A lone tryptophan, set in a helix among small and acidic side chains, marks this site on a carrier domain-containing protein from Actinomycetes.

Target sequence: MSETDNRMASETLLAWVVDECKQLGLRVTGGDDDFFEAGGTSLTAVKLIERAEREFGDDSLPADELFTDSRITDIVASIQRNTKPADAVTD

Starting nanobody (VHH): QLQLVESGGGLVQAGGSMRLSCAASGSIGTSLRGWHRQAPGKQRELVAAIVGRVATYDDSVKGRFTISRDNTKNTVYLQMNSLKVEDTAVYYCARGLRRGGEFEWYWGQGTQVTVSS

Every structure and outcome here comes from computational prediction, with nothing measured. Numbering runs sequentially along each chain, not by an antibody scheme. Each mutant is compared with the parent, the best design so far. The first parent has no reliably modelled position on the target, so its contacts are unknown.

## Thr56Ile

This edit replaces a CDR2 hydroxyl with hydrocarbon. The Thr56Ile variant is predicted to bind less strongly. It too lacks a dependable pose, leaving the loss unexplained.

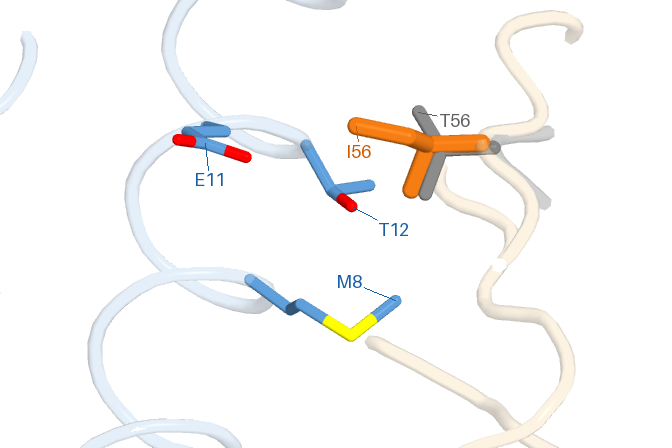
Thr56Ile near target Met8, Glu11 and Thr12, with the old side chain gray, the new one orange and target residues blue. Each close-up shows one of several predicted models, with close polar atoms joined by dashes; the text counts only contacts that most of the models share.

## Val54Asp

A small hydrophobic CDR2 residue becomes acidic. The predicted consequence is weakened binding. Placement stays uncertain, so no contact accounts for it.

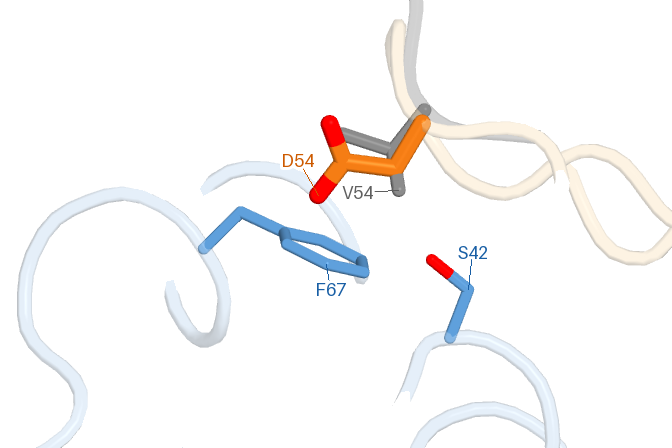
Val54Asp near target Ser42 and Phe67, with the old binder laid onto the new pose.

## Gly26Arg/Gly52Tyr/Tyr57Met

Glycines in CDR1 and CDR2 gain large side chains, and a CDR2 tyrosine becomes methionine. Together these edits decrease predicted affinity. Without a trustworthy pose or separate tests, none can be singled out.

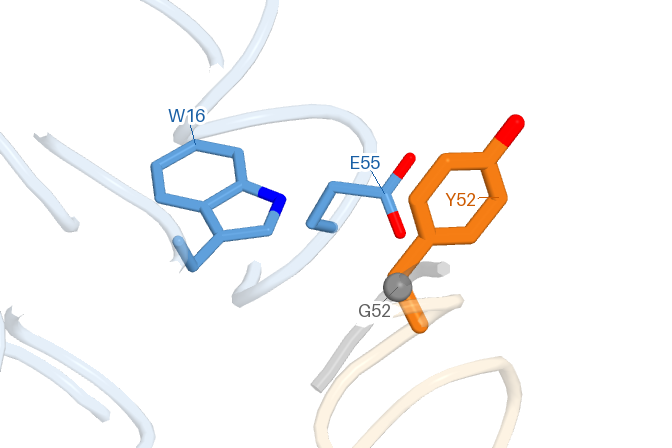
Gly52Tyr with target Trp16 and Glu55.

## Thr30Arg

A long, positive side chain replaces a CDR1 threonine. This variant is expected to bind about as strongly as the parent, which is retained. Its docking remains unresolved.

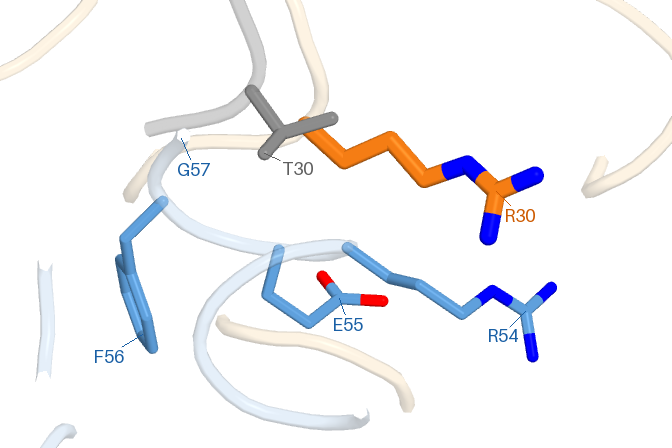
Thr30Arg with target Arg54, Glu55, Phe56 and Gly57.

## Arg95Ile

The base of CDR3 trades a positive charge for a branched hydrocarbon. The expected consequence is roughly preserved binding. No clear pose emerges, and the edit is not kept.

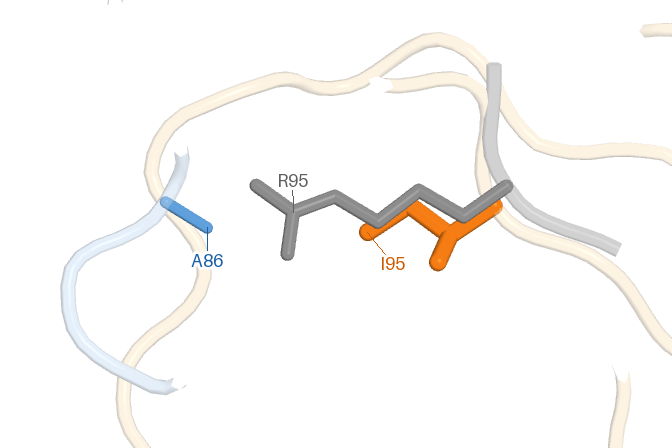
Arg95Ile with target Ala86.

## Gly26His/Val51Ile/Val54Leu

CDR1 gains a histidine while two CDR2 valines each grow by a carbon. The combination lowers the binder's computed affinity. Its contacts are too uncertain to say why.

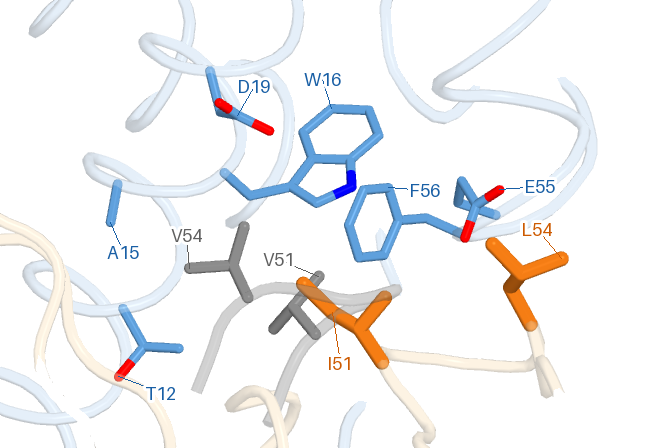
Val51Ile/Val54Leu with target Thr12, Ala15, Trp16, Asp19, Glu55 and Phe56.

## Val51Tyr

One of those valines now becomes a bulky aromatic. The mutant is predicted to bind less strongly. Crowding is conceivable, but no reliable pose supports that guess.

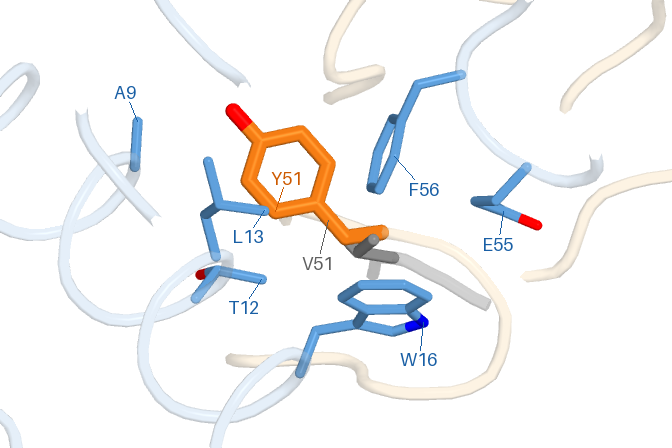
Val51Tyr with target Ala9, Thr12, Leu13, Trp16, Glu55 and Phe56.

## Gly96Tyr

Still on the starting sequence, a CDR3 glycine gains a phenol side chain. The predicted consequence is greatly strengthened binding, and this mutant becomes the parent.

The binder now adopts a defined pose, with its Tyr96 against target Ala9. Alanine's small side chain leaves room for a ring to lie close to the helix. Tyrosine plausibly fills that space, and replacing glycine may also steady CDR3.

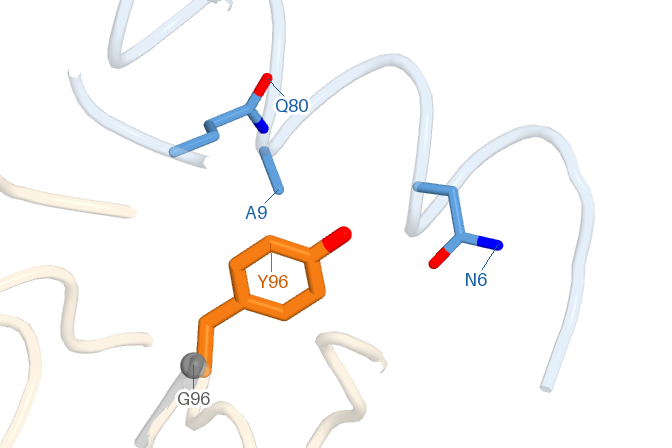
Gly96Tyr with target Asn6, Ala9 and Gln80.

## Thr56Gln

In this parent, Thr56 of CDR2 rests against target Thr12 and hydrogen-bonds to it. Changing it to glutamine decreases modelled affinity.

Gln56 keeps the packing but loses the hydrogen bond, and a new one from binder Gln1 to target Thr90 does not compensate. Threonine's short reach probably suits this spacing better than a long, flexible amide.

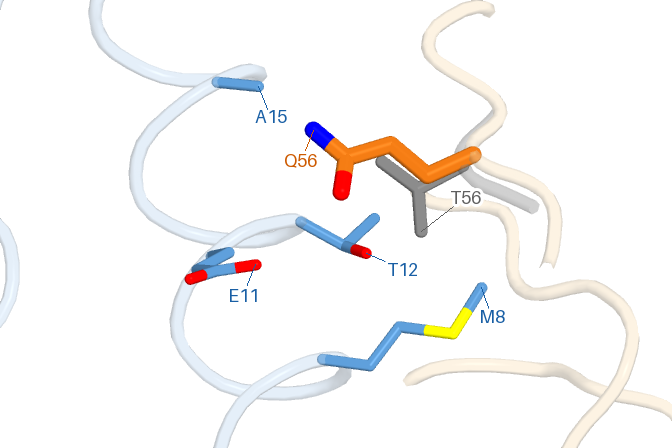
Thr56Gln with target Met8, Glu11, Thr12 and Ala15.

## Ser27Ile/Gly52Met/Thr56Tyr

Ser27 in CDR1 has no consistent partner. In CDR2, the Gly52 backbone hydrogen-bonds to target Glu55, and Thr56 to target Thr12. The triple variant is expected to bind far less strongly.

The defined pose disappears. Extra bulk at two close CDR2 contacts is a plausible cause, though the edits' effects cannot be separated.

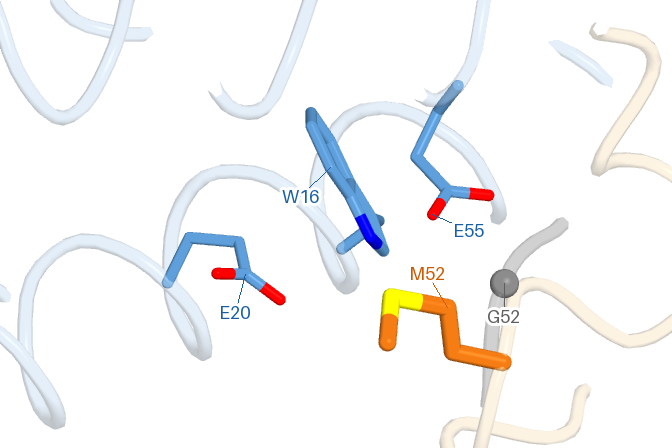
Gly52Met with target Trp16, Glu20 and Glu55.

## Trp105Tyr

Trp105 in CDR3 lies against target Ala9, and the edit gives it a smaller ring. The computed consequence is severely weakened binding.

The binder can no longer be placed reliably. Aromatic character alone seems insufficient here, and the indole's breadth or its NH donor may be needed.

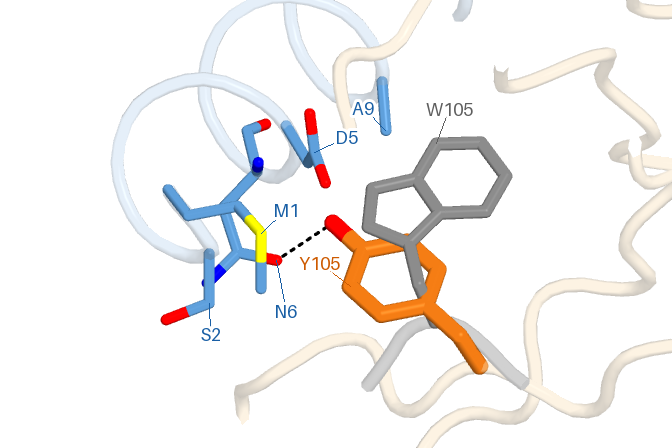
Trp105Tyr with target Met1, Ser2, Asp5, Asn6 and Ala9.

## Val51Leu

Binder Val51 sits among target Thr12, Trp16, Glu55 and Phe56. The change to leucine increases predicted affinity and is carried forward.

Leu51 exchanges target Thr12 for Leu13 and keeps the other partners. The gain comes despite losing the bond from binder Gly52 to target Glu55 and the packing of binder Arg98 against target Arg81. Leucine probably reaches further into this largely hydrophobic pocket. Shape may matter too: tyrosine fares worse, as does isoleucine alongside other edits, although both are tested before the pose is defined.

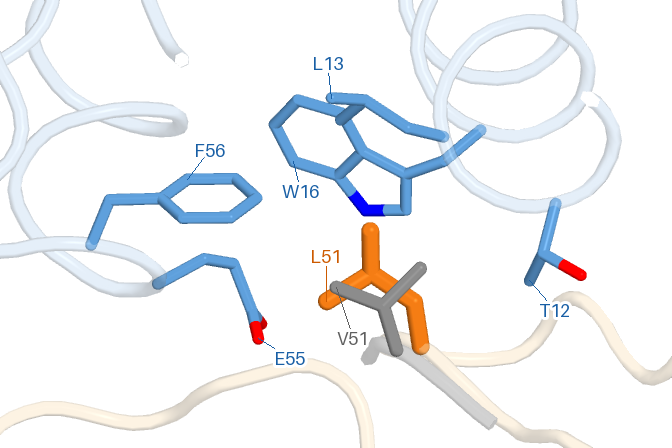
Val51Leu with target Thr12, Leu13, Trp16, Glu55 and Phe56.

## Ile28Val/Thr56Gln/Leu97Val

Ile28 in CDR1 and Leu97 in CDR3 only graze target Ala86, while binder Thr56 still hydrogen-bonds to target Thr12. This variant is predicted to bind less strongly.

Val28 has no lasting contact, and Val97 settles against target Ala86. Gln56 touches target Met8 and Thr12 without the hydrogen bond, and binder Ala49 loses contact with Thr12. The earlier single edit makes Thr56Gln a likely contributor, but the valines' effects are unknown.

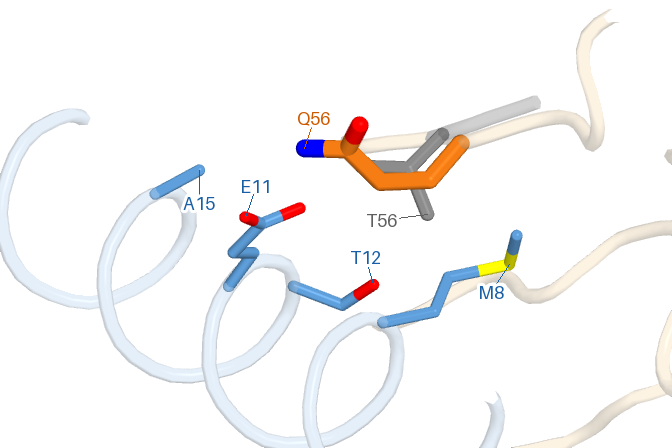
Thr56Gln with target Met8, Glu11, Thr12 and Ala15.

## Tyr96Phe

Binder Tyr96 covers target Ala9, and this edit removes only its hydroxyl. Weakened binding is the predicted consequence.

Phe96 still meets Ala9, so the contacts do not explain the loss. The hydroxyl may suit the polar surroundings, which include target Asn6 and Gln80.

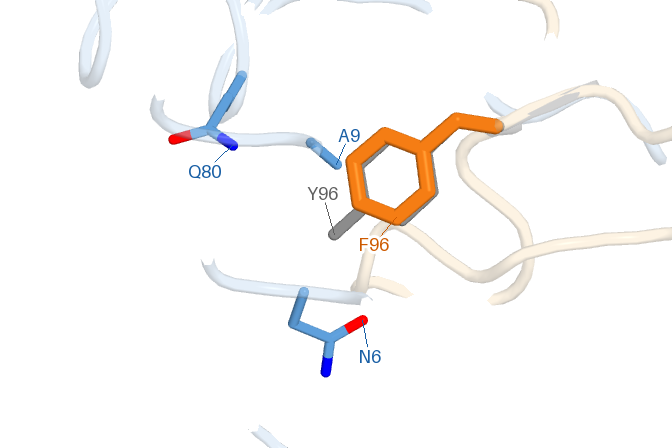
Tyr96Phe with target Asn6, Ala9 and Gln80.

## Thr30Ser/Phe103Trp/Glu104Ser

Thr30 in CDR1 brushes target Arg54, Glu55 and Phe56. In CDR3, Phe103 leans on target Gln80 and Thr83, and Glu104 just reaches target Met1. Together the edits increase modelled affinity, and all three pass into the parent.

Ser30 now sits against target Phe56. Trp103 keeps the old ring's partners, adds Phe56 and hydrogen-bonds to the Gln80 backbone. Ser104 has no persistent partner, while binder Leu32 and Trp105 lose contact with target Thr12 and Met1, respectively. The indole's larger surface and NH donor offer a plausible explanation, but no mutant isolates that edit.

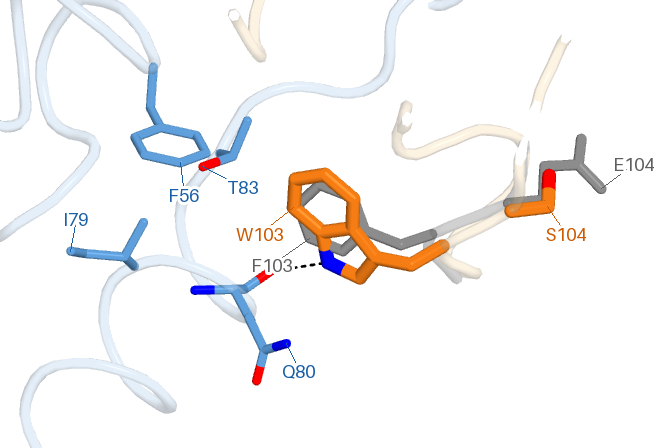
Phe103Trp/Glu104Ser with target Phe56, Ile79, Gln80 and Thr83.

## Ser30His

Binder Ser30, tucked against target Phe56, takes on an imidazole ring. The Ser30His variant is expected to bind less strongly.

His30 contacts target Glu55 instead. Binder Leu32 regains target Thr12, but binder Ser31 loses its hydrogen bonds to the backbone and side chain of Glu55. The ring probably shifts CDR1 out of that network. Arginine here is about neutral in the starting design, so any size limit may depend on the established pose.

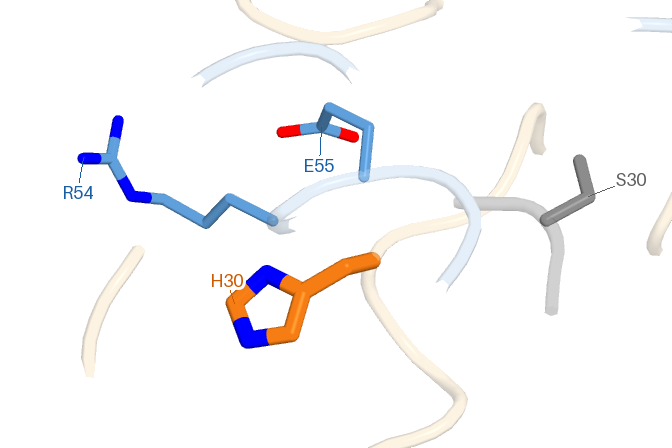
Ser30His near target Arg54 and Glu55, with the old binder laid onto the new pose.

## What the target favors

The best design carries Thr30Ser/Val51Leu/Gly96Tyr/Phe103Trp/Glu104Ser. It has a confidently modelled interface and is predicted to bind far more strongly than the start.

Final sequence: QLQLVESGGGLVQAGGSMRLSCAASGSIGSSLRGWHRQAPGKQRELVAAILGRVATYDDSVKGRFTISRDNTKNTVYLQMNSLKVEDTAVYYCARYLRRGGEWSWYWGQGTQVTVSS

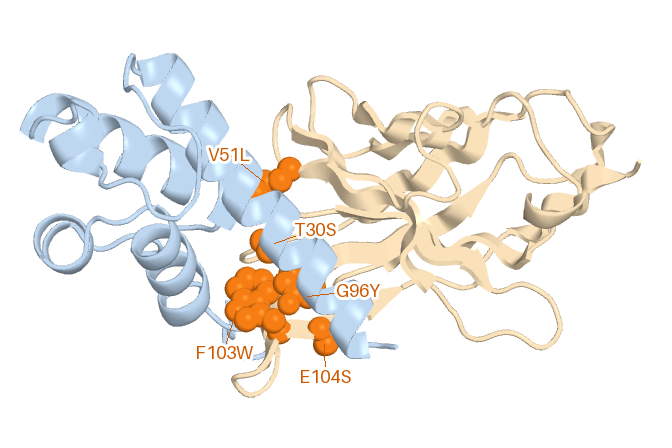
The whole final complex, with the target pale blue, the binder pale orange and side chains that differ from the start as orange spheres.

The predictions favor large aromatics over target Ala9: tyrosine at binder position 96 and tryptophan at 105, which in the final model also hydrogen-bonds to the target's Asp5 backbone. In CDR2 they favor leucine at 51, in the pocket of target Leu13, Trp16 and Phe56, and threonine at 56, bonded to target Thr12. Binder Trp103 and Ser30, both against target Phe56, are favored as part of a group of edits.

Polar contacts surround this core, though no edit tests them directly. Binder Arg53, Arg69 and Arg99 form salt bridges with target Asp19, Glu55 and Asp87, respectively. Binder Ser31 hydrogen-bonds to target Glu55, framework His36 to target Asp5, and binder Arg98 to the target backbone at Arg81, Thr83 and Ala86.

In the binder, the predictions argue against removing the hydroxyl at 96, shrinking the ring at 105, replacing Thr56, or putting histidine at 30. Bulky replacements for Gly52 also warrant caution, although they are tested only in combination.